The target is the CRISPR system Cms protein Csm2 from Desulfobacterales.

Target sequence: MNFWKDKEKGHVNAELFSKEAERMAEKLGNEGKNFKGKIDKNKSSQIRKFYDELVRLADEVRHAPERWPLIEPRVHMLVAKAAYASGRGLVSDGFRGFIQDGATSVSNPEELQIWKDYFESIIGFFKMKYPKD

Starting nanobody, numbered sequentially along the chain: QVQLVESGGGLVQAGGSLRLSCAASGITSSIYESGWYRQAPGKERELVAGIDVGSGDTYYADSVKGRFTISRDNAKNTVYLQMNSLKPEDTAVYYCAAKLRTNPTKIYWGQGTQVTVSS

Predicted starting complex, target first:
């Protein structure tokens, strides 16, 4: 997961929130469709559970950045939760991979915020394309 | 790679029943969705029934709902289609279909089995 256009200058990769988020939303929709074309994996309700937890973690570390060493393990716990959801057939392997890539790429509070915003953008494009799942 | 082999097709009178089987081999642990399609002469291949391997949830085309039942034996990597109250319009080649976890946008197909329903 590529958070930075220029890390030394603090320039975030803006394509995460547009081109890349739209591409990921399309991928998750295509992976989540059953043979009837209906979303039965990667439903908004399932992927939002992960987003909501990420928001909580991002809010905690934003208010208290010194707590990052305590929050980082909870970010990694999302990997196991995604694996469990994938094994239950609730999310696609591509979604599990997205959570794993994000959780293992984030190394500081700022990157957690970037990942949260990227995930929010993905949900926005997903809801636009699949408003009634 | 997954390979799908259908069996159980044949000739049956209207009102009769048939049970189709589809045995999967290869990387079957990656199968997360199985289904049946059918294609009558001069028509497009259409979905008949599907089953989510993980949840066990099933779904059907409107034309077969209440008459056909899809099921799966996970231990045998086999999916079944119980077809009851068969009608002449059910005559088609029936194809087993699978989606793999590793490439869920690709559909793997069997060779097909003929079902013929006579009046």

Every structure here, and every gain, loss or lack of change in binding, is computed rather than measured.

Trial 1. Might the E33F/S55Q/K99D variant be expected to bind the target more poorly?

Result: Yes, much poorer binding is expected, and the complex cannot be modelled reliably. The binder's E33 (CDR1) originally rests against target N34 and F35, while S55 (CDR2) only grazes target R88. Binder K99 (CDR3) lies against F35 and hydrogen-bonds to the target's K33 backbone. A short, acidic aspartate probably cannot replace that donor, though the three mutations are not separated.

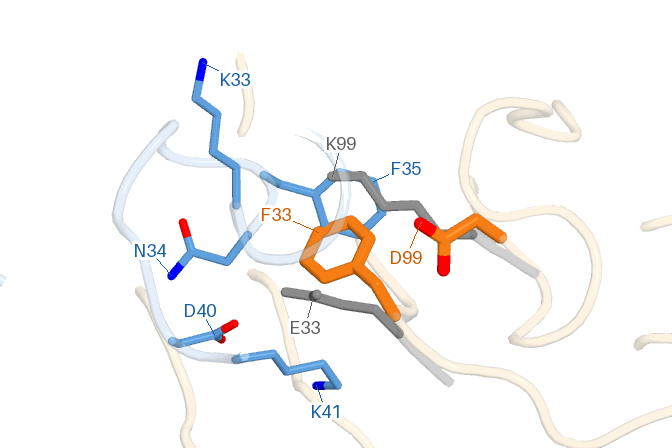
E33F and K99D on the earlier pose near target K33, N34 and F35, with old side chains gray, new ones orange and target residues blue. These views use one predicted model apiece and draw its polar contacts as dashes; the discussion ignores those that don't recur across predictions.

Trial 2. Would G50D/Y59M/A98V be predicted to bind better or worse than the running best?

Result: Far worse, with no dependable binding mode. In the starting binder, Y59 (CDR2) lies along target N34, F35 and K36 and hydrogen-bonds to the F35 backbone. Methionine lacks its ring and hydroxyl. Binder G50 (CDR2) and A98 (CDR3) just brush F35, so enlarging them may also cause crowding.

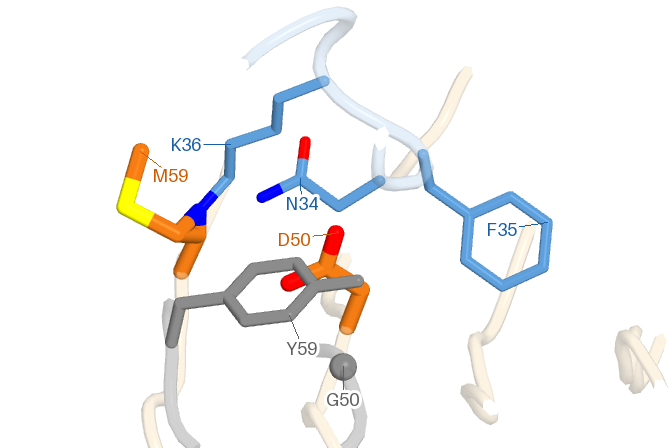
Y59M and G50D beside target N34, F35 and K36.

Trial 3. Assess whether E33V/R101K damages predicted binding.

Result: It does, severely, leaving the binder's placement uncertain. Valine removes the charge and reach of binder E33 beside target N34 and F35. Lysine keeps the charge of binder R101 (CDR3), which rests against target D93, but loses its broad guanidinium group. Either change could be responsible.

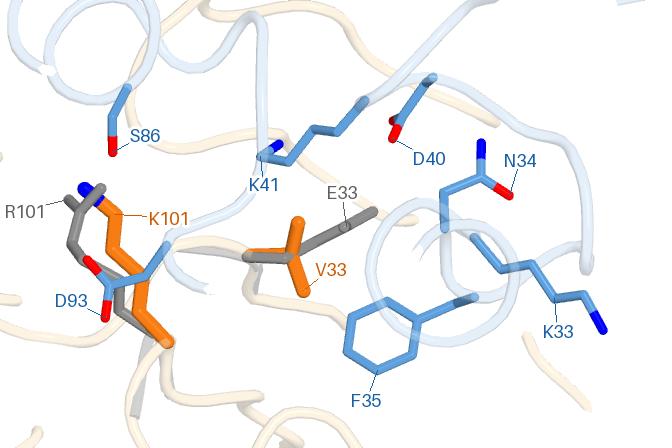
E33V and R101K on the earlier pose, with target N34, F35 and D93.

Trial 4. Is Y59W/I107Q predicted to be deleterious to binding?

Result: Yes, highly deleterious; no trustworthy complex emerges. Binder Y59 and I107 (CDR3) both start out against target F35. Tryptophan is bulkier than tyrosine and lacks its hydroxyl, while glutamine puts a polar group near the target's ring. Together they may spoil the fit around F35.

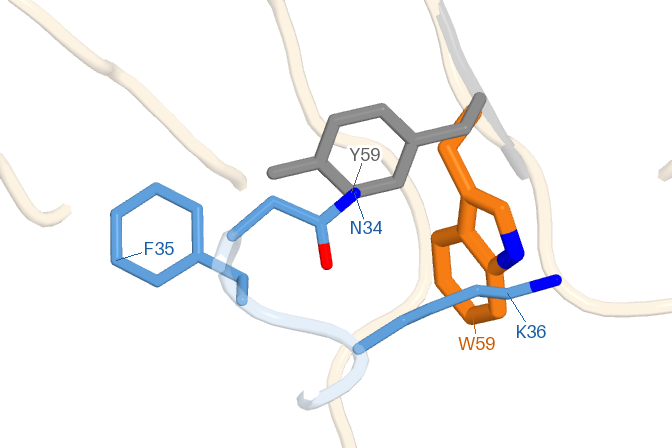
Y59W on the earlier pose beside target N34, F35 and K36.

Trial 5. Should S34Y/D52L/A97L be expected to weaken binding?

Result: Yes, weaker binding is expected. Binder D52 (CDR2) forms a salt bridge with target K41 but sits near the like-charged D40. Leucine contacts D40 and gives up the bridge, offering no polar partner to either residue. Binder L97 (CDR3) retains contact with target F35, and Y34 (CDR1) skims it as serine does.

The binder's E33 and framework Y37 gain hydrogen bonds to the F35 backbone, and E33 is no longer close to D40. However, Y37 and framework L47 lose their packing against F35, which may contribute to the decline.

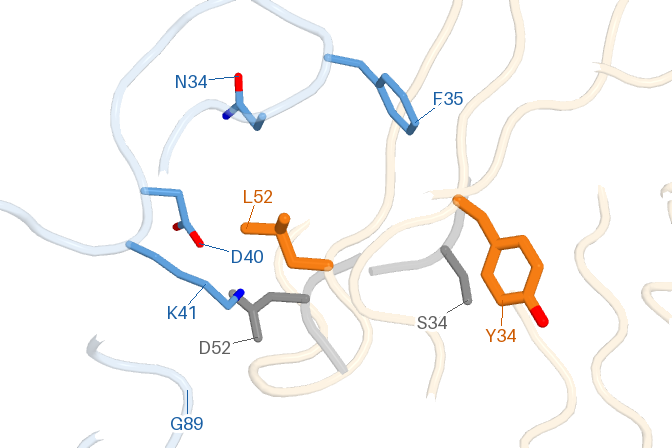
D52L and S34Y near target F35, D40 and K41.

Trial 6. Would G35Y be predicted to bind better or worse than the running best?

Result: Much worse, and no credible arrangement is found. Binder G35 (CDR1) makes only glancing contact with target F35. Its lack of a side chain probably leaves room for the target's ring, room that tyrosine would fill.

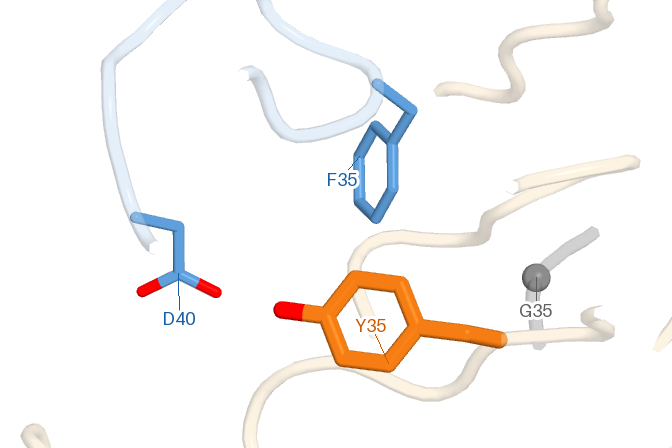
G35Y with target F35 and D40.

Trial 7. Assess whether E33L/D52L harms modelled binding.

Result: It does; binding suffers greatly and the geometry becomes uncertain. Both binder acids lie near target D40, so removing them could ease repulsion. But leucines cannot bridge to target K41 as D52 does, and they may suit this charged patch poorly.

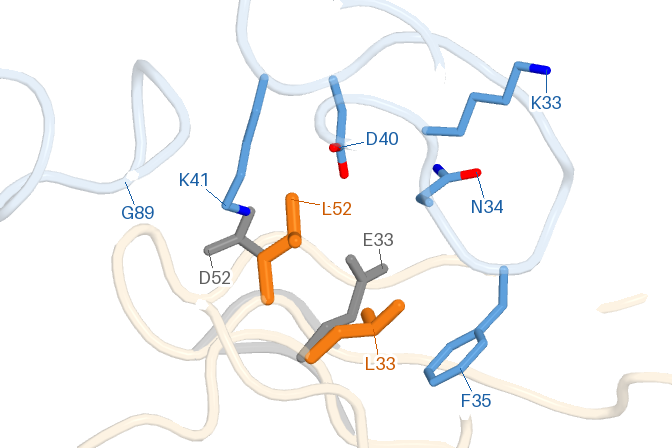
E33L and D52L on the earlier pose near target N34, D40 and K41.

Trial 8. Is S34N deleterious to predicted binding?

Result: No, it is neutral. Serine and asparagine at binder position 34 both make marginal contact with target F35, so this small polar exchange seems to matter little. The starting design remains the running best.

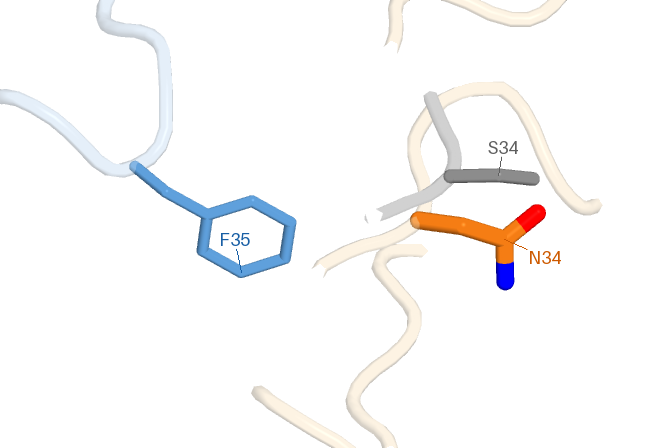
S34N beside target F35.

Trial 9. Might Y32K/R101H be expected to bind more poorly?

Result: Yes, far poorer binding is expected, without a reliable model of the complex. Binder Y32 (CDR1) hydrogen-bonds to the target's E31 backbone and leans against K41. Lysine removes the ring and could repel K41. Histidine is shorter than binder R101 and mostly uncharged, perhaps a poorer neighbor for target D93.

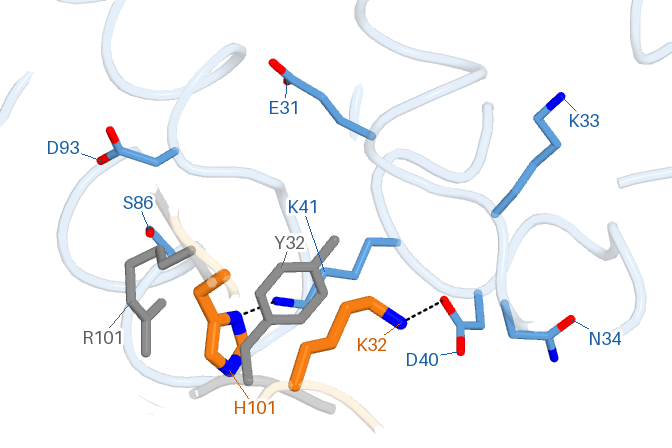
Y32K and R101H with target E31, K41 and D93.

Trial 10. Would G54Y/I107T be predicted to bind better or worse than the running best?

Result: Better. Binder G54 (CDR2) hardly reaches target R88, whereas tyrosine settles against R88 and G89. Threonine at binder 107 loosens contact with target F35, and binder T105 (CDR3) gains contact with target E31. The added aromatic surface plausibly drives the gain, although neither mutation is tested alone. Both are carried forward.

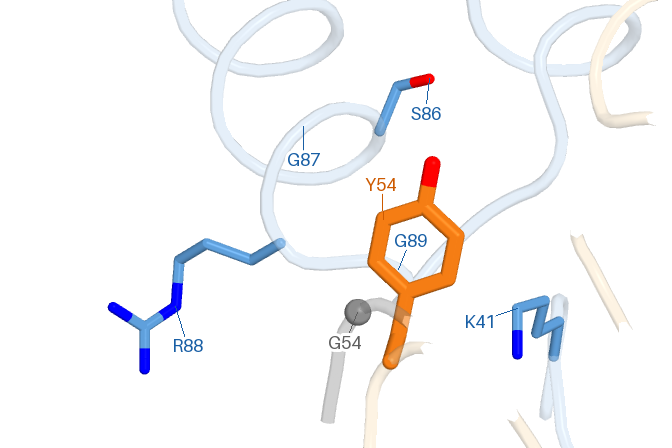
G54Y beside target R88 and G89.

Trial 11. Assess whether Y32E/E33V/D52Q damages predicted binding.

Result: It does, badly, and the binder has no well-supported position. These mutations remove the binder's ring beside target K41, its E33 side chain beside N34 and F35, and its D52 salt bridge to K41. Reworking so much of one patch may be too disruptive, but individual effects are unresolved.

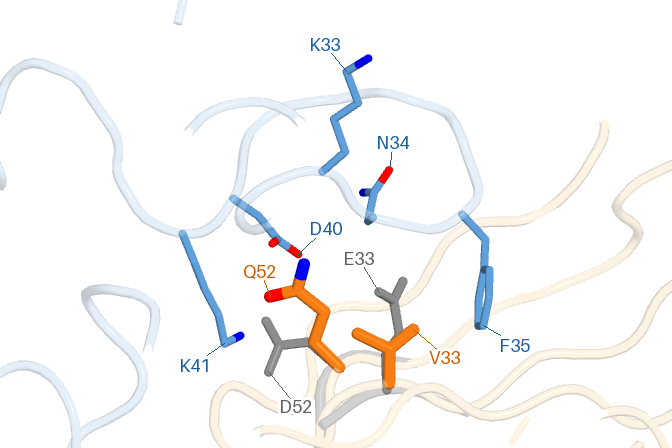
E33V and D52Q on the earlier pose near target F35, D40 and K41.

Trial 12. Is S34N predicted to be deleterious in the running best, which now carries G54Y/I107T?

Result: No, it is again neutral. The binder's asparagine grazes target F35 just as serine does, and the mutation is not kept.

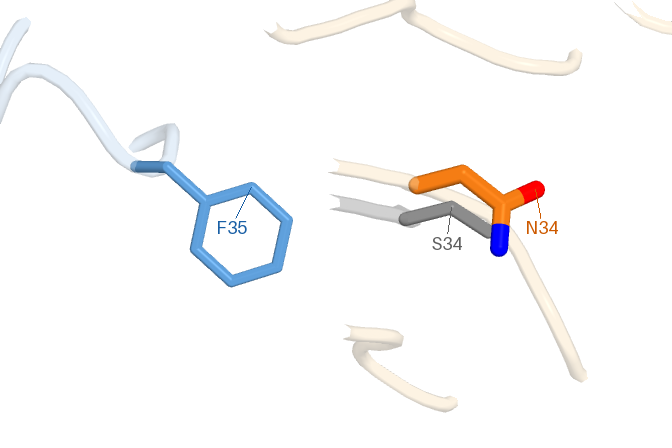
S34N next to target F35.

Trial 13. Might S34Y/Y59I be expected to bind more poorly?

Result: Yes, poorer binding is expected. Isoleucine at binder 59 still meets target F35 and K36 but loses the N34 contact and the hydrogen bond to the F35 backbone. Binder Y34 adds no substantial contact. Binder T107 closes in on F35 and E33 is no longer near target D40, apparently without compensating. The lost tyrosine interactions are a likely cause, though S34Y also features in the decline in trial 5.

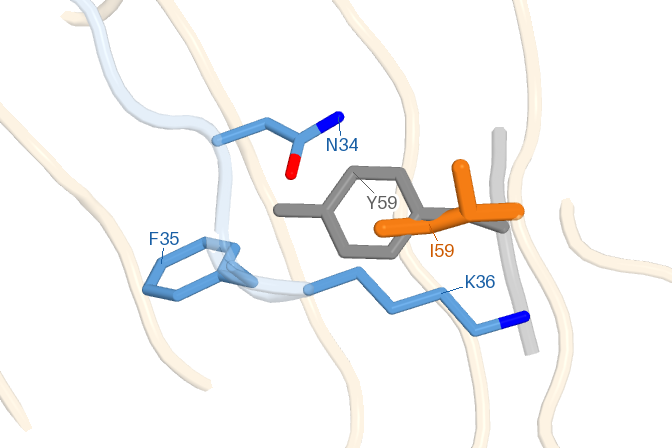
Y59I against target N34, F35 and K36.

Trial 14. Would N103S be predicted to bind better or worse than the running best?

Result: Neither; about the same. Binder position 103 (CDR3) has no persistent target contact with either side chain, which probably explains the tolerance. Asparagine stays.

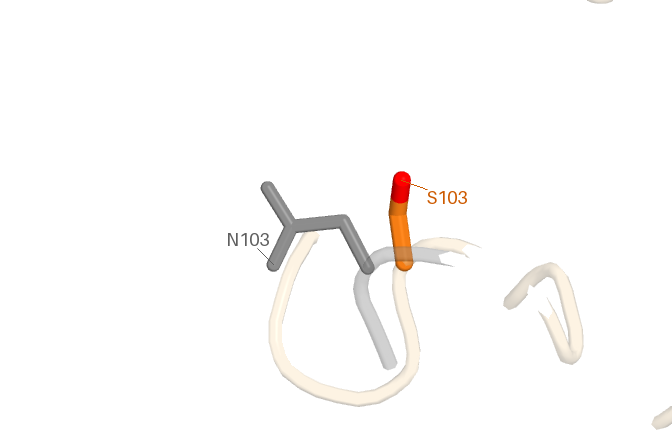
N103S, with no target residue close enough to draw.

Trial 15. Assess whether D52N/K99R/K106R damages modelled binding.

Result: It doesn't; binding improves. Asparagine at binder 52 gives up the salt bridge to target K41 but replaces the like-charge pairing with D40 by a hydrogen bond. Unlike leucine, its amide can donate to that acid. Binder R99 preserves the hydrogen bond to the target's K33 backbone and the contact with F35. Binder position 106 (CDR3) has no lasting contact before or after. D52N offers the clearest explanation but is not isolated, and all three mutations are carried forward.

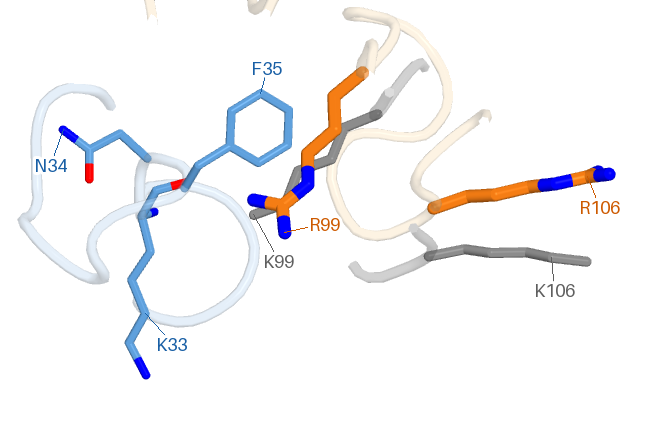
K99R and K106R, with target K33, N34 and F35.

Trial 16. Is Y32W predicted to be deleterious to binding?

Result: No; it is advantageous. In the running best, binder Y32 rests only against target K41. Tryptophan keeps that contact and extends to target G89, V91 and S92, while binder R101 gains a hydrogen bond to target S86. The gain belongs to this single mutation, probably because the larger ring covers more of the target's loop. It is kept.

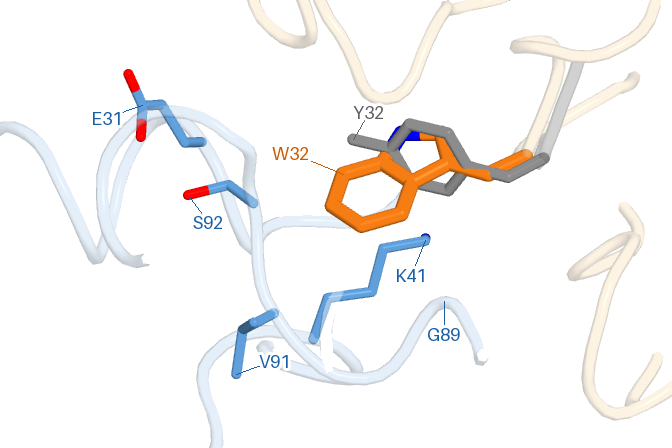
Y32W among target K41, G89, V91 and S92.

The best design overall carries Y32W/D52N/G54Y/K99R/K106R/I107T. It is predicted to bind far better than the starting nanobody, with a confidently modelled interface.

Final sequence: QVQLVESGGGLVQAGGSLRLSCAASGITSSIWESGWYRQAPGKERELVAGINVYSGDTYYADSVKGRFTISRDNAKNTVYLQMNSLKPEDTAVYYCAARLRTNPTRTYWGQGTQVTVSS

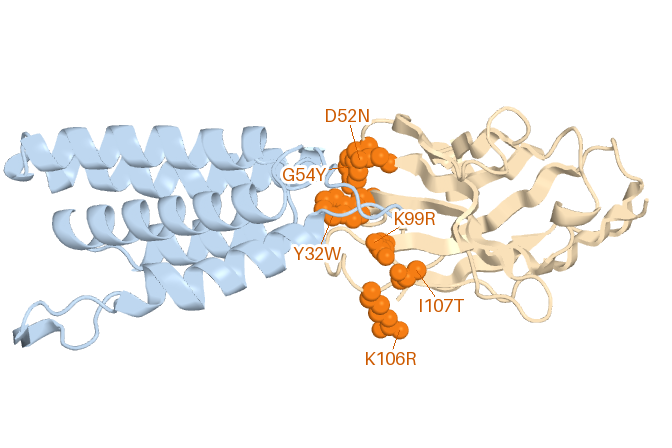
The final complex, with the target pale blue, the binder pale orange and side chains that differ from the start as orange spheres.

The predictions favor a binder that cradles target F35 with E33, Y37, L47, Y59, A97 and R99, while keeping glycine at binder 35. They favor tyrosine at binder 59 and a long, basic residue at 99, each hydrogen-bonding to the backbone of the target's K33 to K36 loop. Binder Y60 adds a backbone hydrogen bond to target K36.

Around target K41 and R88 to S92, the predictions favor large aromatics: tryptophan at binder 32 and probably tyrosine at 54. A small neutral amide at binder 52 appears to suit target D40, while binder E33 forms the final design's salt bridge to K41. In CDR3, R101 engages target S86, and P104 and T105 cover the target's N30 and E31 patch.

Small polar exchanges at binder 34 and 103 make little predicted difference. The clearest thing to avoid is bulk at binder 35. Variants that replace E33, Y59 or R101, or introduce a charge at 32, an acid at 99, leucine at 52 or tyrosine at 34, are also predicted to bind worse, though each of those changes is tested only alongside others.